# Binding a mixed-charge patch on a Nocardia membrane-associated protein

How does a small helical protein hold on to a surface that offers a positive arginine, a negative glutamate, two prolines and a strand lined with tyrosine and histidine? Greasy side chains can cover the strand, but the charges need partners of opposite sign, and a partner for one may repel the other. That is the problem posed by this site on the Mce-associated membrane protein from Nocardia. The structures and the binding outcomes described here all come from a structure prediction model; none was measured in a laboratory.

Target sequence: MTRHTIRRPDARAVGRITVTAAALTTLLTTSCGDPEPGPEPGGCTAAAFPAPFTDVDPCSAEAVLTAATAAVFSYRPAEQTDQRAAFRTARLLMDPGFATRTEPAAMVWAPITGALWQQWTTSGTTVTATARVTGDDHPADTATTSARVLTVTARPSDGGTPLHFTVYTHATRPNPAAGWQLSGLEVPS

Starting binder: DSDEEYEELFKELFRLLDKIGDDDEARREIEKEIEKMKKLLKKQGDDPWQTWLFRVFLKMYRRRQ

The two are predicted to dock like this:
């Protein structure tokens, strides 16, 4: 949120950390070019994630889901033994129990053979994924749960054919003041 | 531990779905596993995330019937 420090709040400080206050309907009249409304009432006060996720809003379930999912499907095979290493790069965005239980599944989500991984390792190819929330039906959000369908596009740096996935995702947090964590991910074919 | 049981059943459902076609044995097996999943979800108090994913599976299954 853009900032006014004198008689109006400073949006930079509030966009990541929100102090819980009395219920307030905030309408921000914004000129062309200002992208975001003010912080959500009811008070997520989570600290920013550490690097490399410092720009991920911990108070936005969709931001956490899209960033975590993109990280899970982005690969640097010259530096990573297999897809599980990519999964681990997103652990900071994950519920710990989910992360531990689910890491082995990362080996089979994308159709990447050991031979292809080895080829990418040798050639220095990387894979960069983007994730986008779709308009598909999903459960209604609660104060502590959020589920979304994402479309993922994973692009090899060698110009090879992009990989496309539909991914079903779930975020949770222990209470409305806390940051969201990826807590469920499924890739049904 | 119950999340692990859910995940194992969910994987088995999709494995069977890939095998369904002319195989009456696979069709009987998938119906059996569907009933196991219904019982599991009821026992766990109808977790919205797990219930949603099961409904996604059932939609895919019905389309292949």
């Amino acid at each position: 949120m853009t900032r006014h420090t004198i008689r109006r709040p400073d949006a930079r400080a509030v966009g990541r950390i929100t102090v819980t206050a009395a219920a307030l309907t905030t309408l921000l009249t914004t000129s062309c070019g200002d992208p975001e409304p003010g912080p959500e009432p009811g008070g997520c006060t989570a600290a920013a994630f550490p690097a490399p996720f410092t720009d991920v809003d911990p108070c936005s379930a969709e931001a956490v889901l899209t960033a975590a999912t993109a990280a899970v499907f982005s690969y640097r095979p010259a530096e990573q033994t297999d897809q599980r290493a990519a999964f681990r790069t997103a652990r900071l965005l994950m519920d710990p129990g989910f992360a531990t239980r689910t890491e082995p599944a990362a080996m089979v989500w994308a159709p990447i053979t050991g031979a292809l991984w080895q080829q990418w390792t040798t050639s220095g190819t990387t894979v960069t994924a983007t994730a986008r929330v779709t308009g598909d039906d999903h459960p209604a959000d609660t104060a502590t749960t959020s589920a979304r369908v994402l479309t993922v596009t994973a692009r090899p740096s060698d110009g090879g054919t992009p990989l496309h996935f539909t991914v079903y995702t779930h975020a949770t947090r222990p209470n409305p003041a806390a940051g969201w964590q990826l807590s469920g991910l499924e890739v049904p074919s | 531990d119950s999340d692990e049981e859910y995940e194992e059943l969910f994987k088995e459902l999709f494995r069977l779905l890939d095998k369904i076609g002319d195989d009456d044995e696979a069709r009987r097996e998938i119906e059996k596993e569907i009933e196991k999943m219904k019982k599991l979800l009821k026992k766990q108090g109808d977790d919205p995330w797990q219930t949603w994913l099961f409904r996604v599976f059932l939609k895919m299954y019905r389309r292949r019937q």

The binder has 65 residues, and every target residue named below is numbered above 80. Two binder helices do the work. On helix 1, Asp3 and Glu7 form salt bridges with target Arg101, Phe10 lies against target Glu186, and Phe14 against target Pro188. On helix 3, Trp49, Trp52, Leu53 and Val56 cover the strand around target Tyr168. Each candidate below is compared with the reference, meaning the best design so far.

1. Say we engineer E7Q into the binder. Gain, loss, or no real change in binding? Glu7, on helix 1, pairs with target Arg101 but also sits near target Glu186, which shares its negative charge. Prediction: no real change, so the reference stays. Gln7 gives up the salt bridge and only grazes Glu186. Perhaps losing an attraction and a repulsion together roughly balances out.

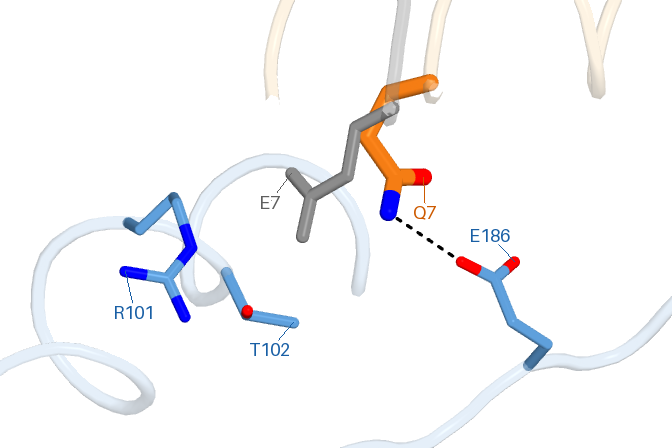
Close-up of E7Q near target Arg101, Thr102 and Glu186, with the old side chain in gray, the new one in orange and the target's residues in blue. Dashes in these pictures mark polar contacts in a single prediction; the text goes by what most predictions agree on, which may be fewer bonds.

2. Is binding gained or reduced with F10R + P48F + W49Q? Phe10 lies against target Glu186, and Pro48, at the start of helix 3, makes only slight contact with target Pro139. Trp49 covers target Ala147, Tyr168, Thr169, His170 and Gly184. Prediction: reduced, by a wide margin, and the reference stays. The model finds no placement it trusts, so there are no new contacts to read, and the three mutations can't be told apart. One plausible factor is that glutamine, smaller and polar, is a poor substitute for tryptophan's broad ring.

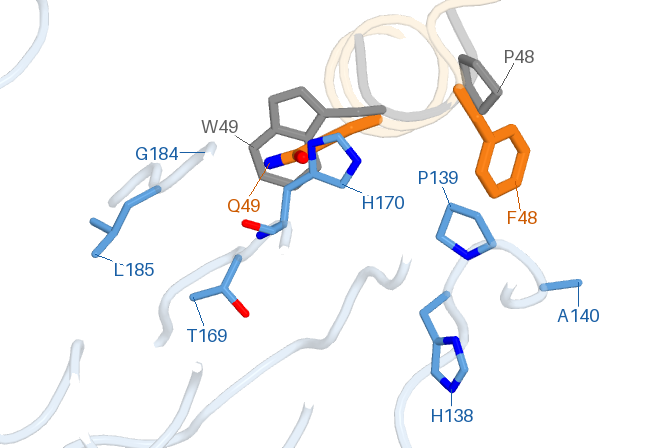
Close-up of P48F and W49Q, laid onto the earlier design's pose, near target His138, Pro139, His170 and Gly184.

3. Would you keep the E7Q + W49V + W52V variant or drop it? Glu7 and Trp49 have the contacts already described. Trp52, one helical turn after Trp49, covers target His138, Pro139, Ala147, Val149 and Tyr168. Prediction: drop it; binding suffers badly. The reference is unchanged. Again the model settles on no reliable pose. E7Q alone made no real difference, so suspicion falls on the tryptophans, though which one matters more is unresolved. Valine is greasy but much smaller, and probably covers too little of the strand.

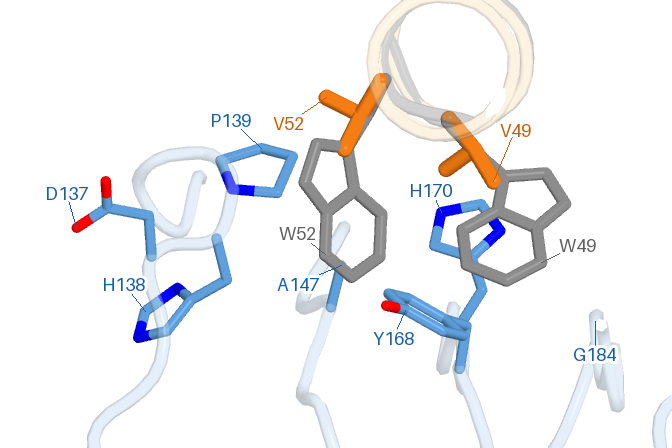
Close-up of W49V and W52V, laid onto the earlier design's pose, near target His138, Pro139, Ala147 and Tyr168.

4. Say we engineer E7R into the binder. Gain, loss, or no real change? This reverses the charge at the position that pairs with target Arg101. Prediction: no real change, and the reference stays. Arg7 now sits near Arg101 with the same positive charge, which should be unfavorable. The contacts don't explain why the model tolerates it.

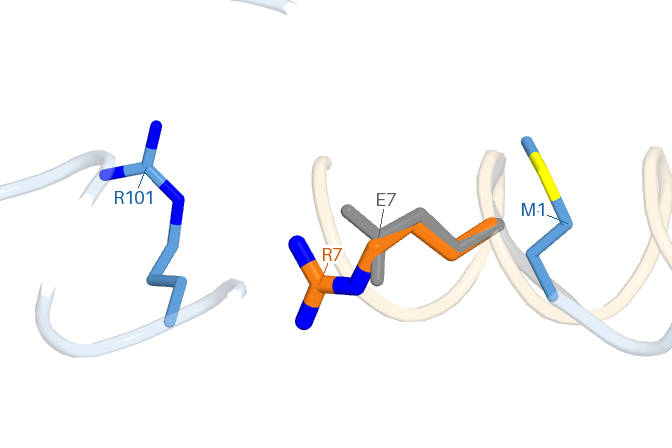
Close-up of E7R, with the old binder laid onto the new pose, near target Met1 and Arg101.

5. Is binding gained or reduced with F10L? Phe10 rests against target Glu186 from helix 1. Prediction: neither; it's unchanged, and the reference stays. Leu10 keeps the contact with Glu186, although the binder's pose shifts somewhat. Leucine is also bulky and greasy, which may be why the swap costs nothing here.

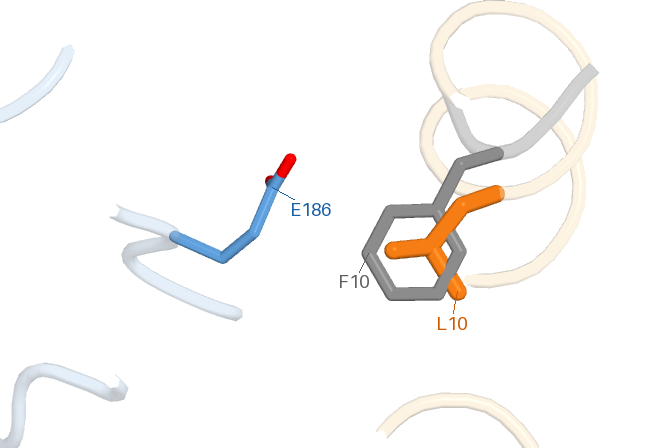
Close-up of F10L beside target Glu186.

6. Would you keep the K11R variant or drop it? Lys11, next to Phe10 on helix 1, has no steady contact with the target. Prediction: keep it; binding improves by a large margin, and K11R joins the reference. Arg11 forms a salt bridge with target Glu186. Lysine is positive too, so charge alone can't be the answer; arginine's larger, flatter charged group may be better suited to holding this glutamate.

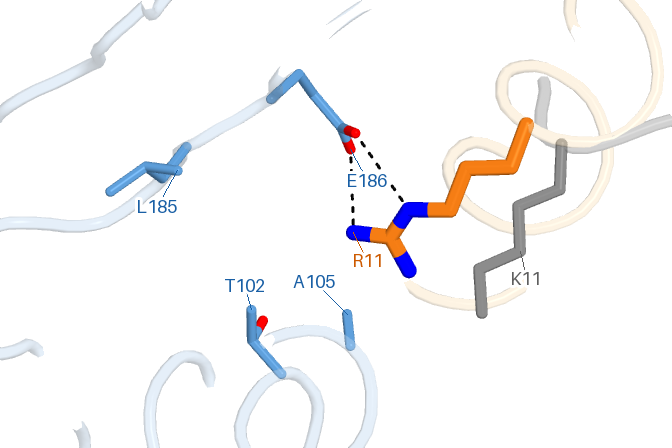
Close-up of K11R near target Thr102, Ala105, Leu185 and Glu186.

7. Say we engineer E7R into this new reference. Gain, loss, or no real change? Glu7 now both packs against target Arg101 and forms a salt bridge with it, while still sitting near target Glu186. Prediction: loss, and a large one, so the reference keeps Glu7. Arg7 again faces Arg101 with like charge, and this time the salt bridge between Arg11 and Glu186 disappears as well. The same mutation was neutral before Arg11 was present, so its cost seems to lie in disturbing that newer pairing.

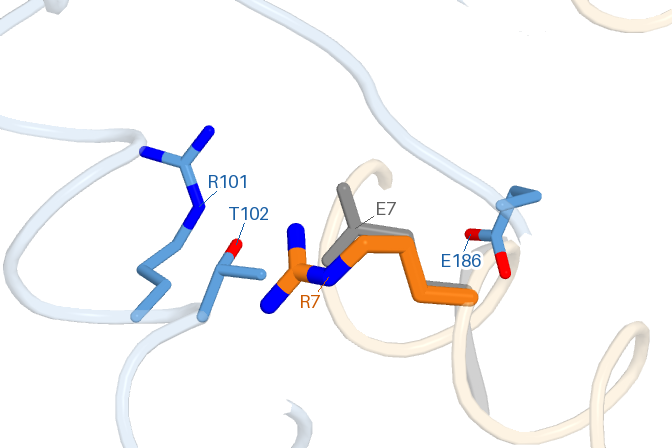
Close-up of E7R in the K11R background, near target Arg101, Thr102 and Glu186.

8. Is binding gained or reduced with W49Y? Trp49 still spreads over target Ala147, Tyr168, Thr169, His170 and Gly184. Prediction: gained, plainly, and W49Y joins the reference. Tyr49 itself touches only His170, so the benefit doesn't come from more contact at this position. Elsewhere, Trp52 gains a hydrogen bond to the backbone of target Asp137, and Met60 reaches target Tyr168 and Pro188, while Phe10 loses its contact with Glu186. A smaller aromatic ring may let helix 3 settle better.

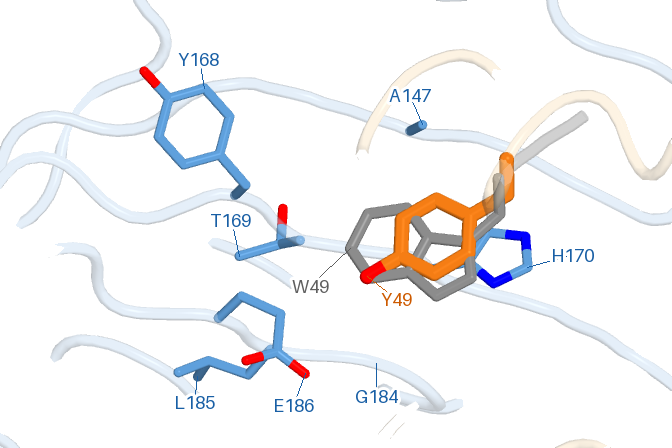
Close-up of W49Y near target Ala147, Tyr168, Thr169, His170 and Gly184.

9. Would you keep the Y6F + F14V + D18K variant or drop it? All three positions are on helix 1. Tyr6 has no steady target contact, Phe14 packs on target Pro188, and Asp18 packs on and hydrogen-bonds to target Ser189. Prediction: keep it; binding improves plainly, and all three mutations join the reference. Phe6 still touches nothing steadily, Val14 keeps Pro188, and Lys18 hydrogen-bonds to the backbone of Ser189. Phe10 now contacts both Glu186 and Pro188, and Arg11 packs on Glu186, while Leu53 loses Glu186 and Met60 loses Tyr168. The gain can't be assigned to any one mutation, but a large ring at position 14 seems unnecessary for meeting the proline.

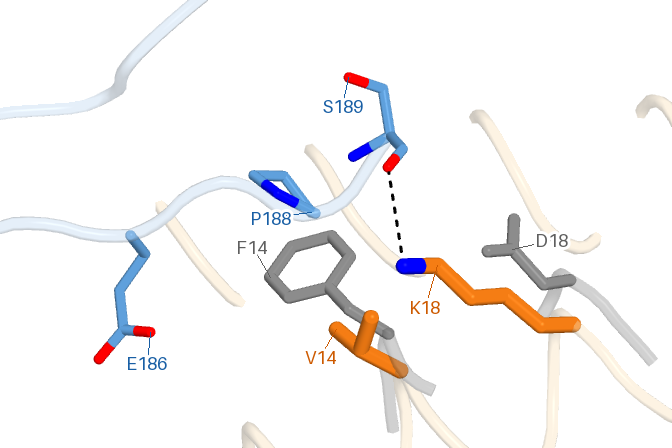
Close-up of F14V and D18K near target Glu186, Pro188 and Ser189.

10. Say we engineer D3Y + R11Y + Y49S into the binder. Gain, loss, or no real change? Asp3 forms a salt bridge with target Arg101, Arg11 packs on and pairs with target Glu186, and Tyr49 packs on target His170. Prediction: loss, a large one, and the reference stays. The pose shifts. Tyr3 has no steady contact, Tyr11 moves to target Arg84, where it packs and hydrogen-bonds, and Ser49 just brushes Arg101. Trp52 also loses Tyr168, and Phe10 and Met60 lose Pro188. Tyrosine can't replace the charges at positions 3 and 11, which probably contributes, but the three effects are not separated.

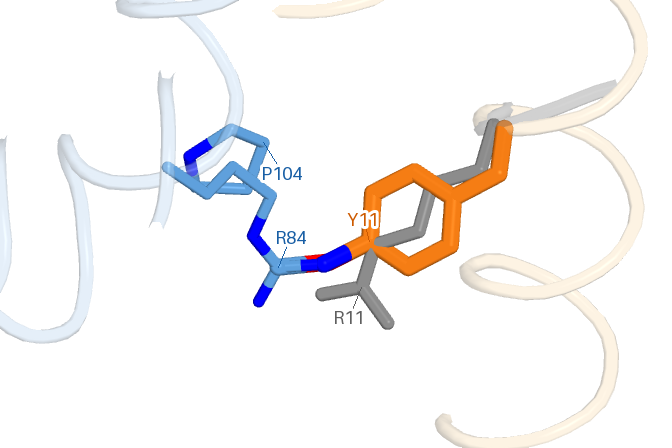
Close-up of R11Y, with the old binder laid onto the new pose, near target Arg84 and Pro104.

11. Is binding gained or reduced with E4D + F10G + K18V? Glu4 packs on target Arg101, Phe10 covers target Glu186 and Pro188, and Lys18 hydrogen-bonds to the backbone of target Ser189. Prediction: reduced, by a wide margin, and the reference stays. Asp4 keeps Arg101 and even adds a salt bridge, but Gly10 and Val18 have no steady contacts. Arg11 stops packing on Glu186; Leu53 picks up Glu186 and Phe57 picks up Pro188. A likely contributor is glycine's lack of a side chain to cover the surface, though the mutations came together.

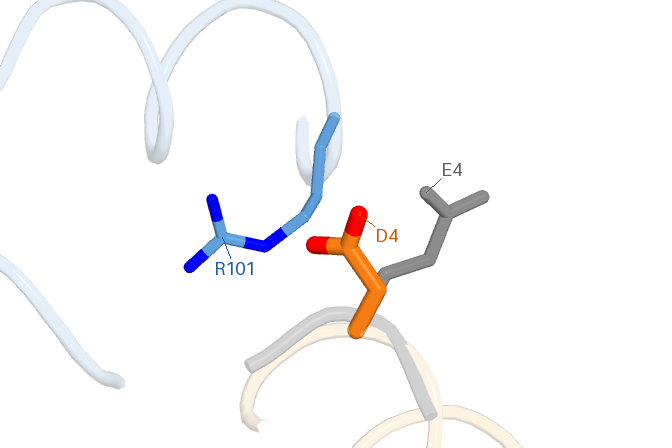
Close-up of E4D beside target Arg101.

12. Would you keep the E7I variant or drop it? Glu7 packs on and forms a salt bridge with target Arg101. Prediction: drop it; binding suffers plainly, and the reference stays. Ile7 only grazes target Glu186, and Asp3 loses its own salt bridge with Arg101. Isoleucine has no charge to offer the arginine. Glutamine gave up the same pairing at no cost in the starting design, so Glu7 appears to matter more in this later one.

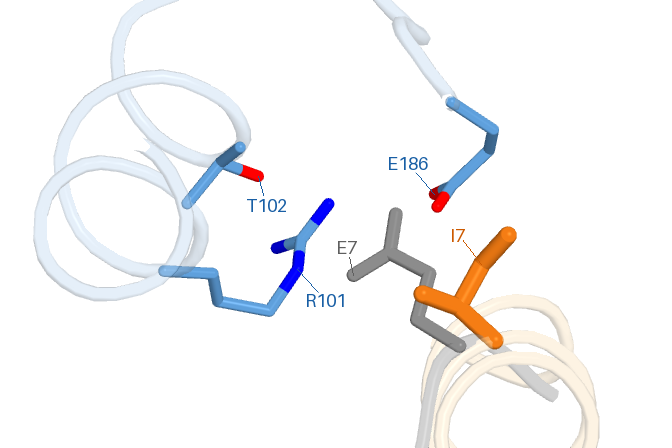
Close-up of E7I near target Arg101, Thr102 and Glu186.

13. Say we engineer R11K + V14I + M60I into the binder. Gain, loss, or no real change? Arg11 packs on and pairs with target Glu186, while Val14 and Met60 both pack on target Pro188. Prediction: loss, a plain one, and the reference stays. Ile14 and Ile60 keep Pro188, but Lys11 has no steady contact. Asp3 loses its salt bridge with Arg101, Phe10 loses Pro188, and Leu53 trades Tyr168 for Glu186. The lost Arg11 pairing is a reasonable suspect, since lysine made no steady contact there in the starting design either.

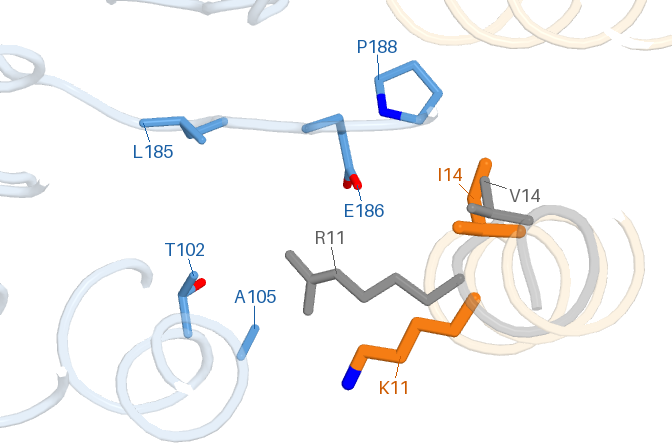
Close-up of R11K and V14I near target Ala105, Glu186 and Pro188.

14. Is binding gained or reduced with E7A + F10L + R11Q? Glu7 holds target Arg101, Phe10 covers target Glu186 and Pro188, and Arg11 pairs with Glu186. Prediction: reduced, by a wide margin, and the reference stays. Ala7 hardly meets Arg101, Leu10 keeps Glu186 but not Pro188, and Gln11 has no steady contact. Asp3 loses its salt bridge and Val14 loses Pro188, while Leu53 gains Glu186 and Phe57 gains Pro188. Removing two charged partners at once probably hurts, though their shares can't be separated.

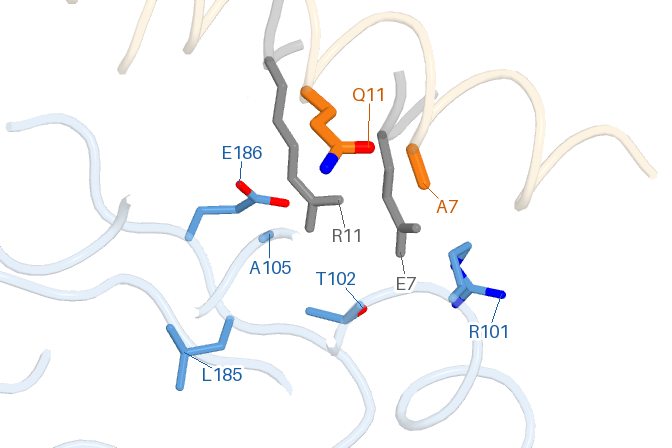
Close-up of E7A and R11Q near target Arg101, Thr102 and Glu186.

15. Would you keep the R63K variant or drop it? Arg63, near the end of helix 3, has no steady target contact. Prediction: either way; binding doesn't shift, and the reference stays. Lys63 makes no steady contact either. The positive charge is kept in a spot away from the interface, so little change is unsurprising.

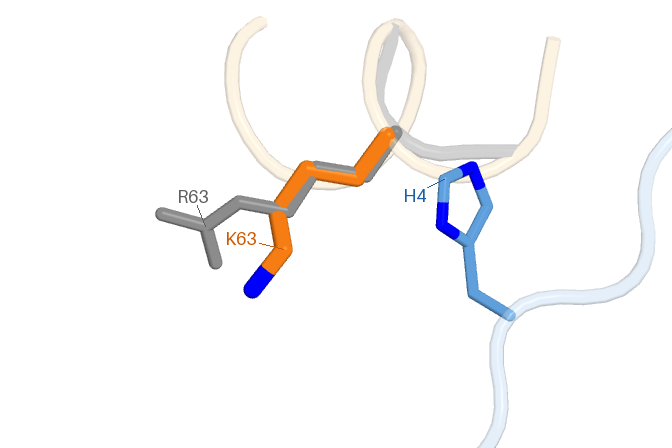
Close-up of R63K, with the old binder laid onto the new pose, near target His4.

The best design is therefore the one from candidate 9. It carries Y6F, K11R, F14V, D18K and W49Y, and its predicted binding is far better than the starting design's.

Final binder: DSDEEFEELFRELVRLLKKIGDDDEARREIEKEIEKMKKLLKKQGDDPYQTWLFRVFLKMYRRRQ

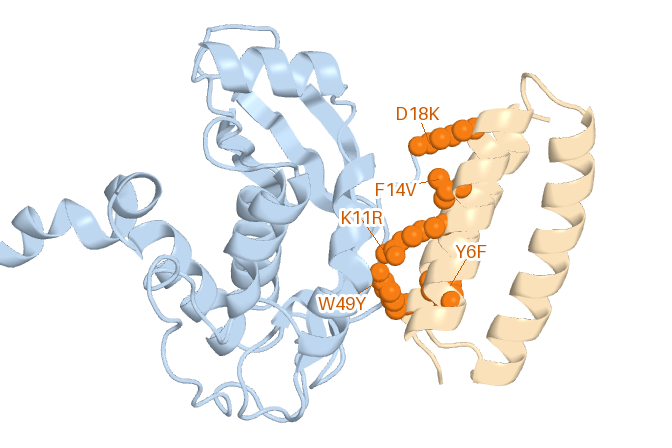
The whole final complex, with the target in pale blue, the binder in pale orange and the side chains that differ from the start as orange spheres.

What does this target want from a binder? The predictions favor opposite charges set against its charged pair. Position 11 wants arginine for target Glu186: it brought a large gain on its own, and lysine, glutamine and tyrosine all appear in losing groups. Acidic residues at positions 3 and 7 suit target Arg101. Glu7 was replaceable at first, but once Arg11 was in place, arginine and isoleucine there each cost binding.

Position 10 favors a bulky greasy residue, with leucine equal to phenylalanine in the starting design but untested alone later. Position 14 needs only a modest greasy side chain to meet target Pro188. Lysine at 18 reaches target Ser189, though its own worth is unproven.

On helix 3, tyrosine beats tryptophan at position 49, while Trp52 spans the strand from target His138 to Tyr168, with Leu53, Val56 and Met60 adding greasy contact. Best avoided are like charge facing Arg101 once Arg11 is in place and, more tentatively because they were tested only in groups, small or polar residues at positions 10 and 49.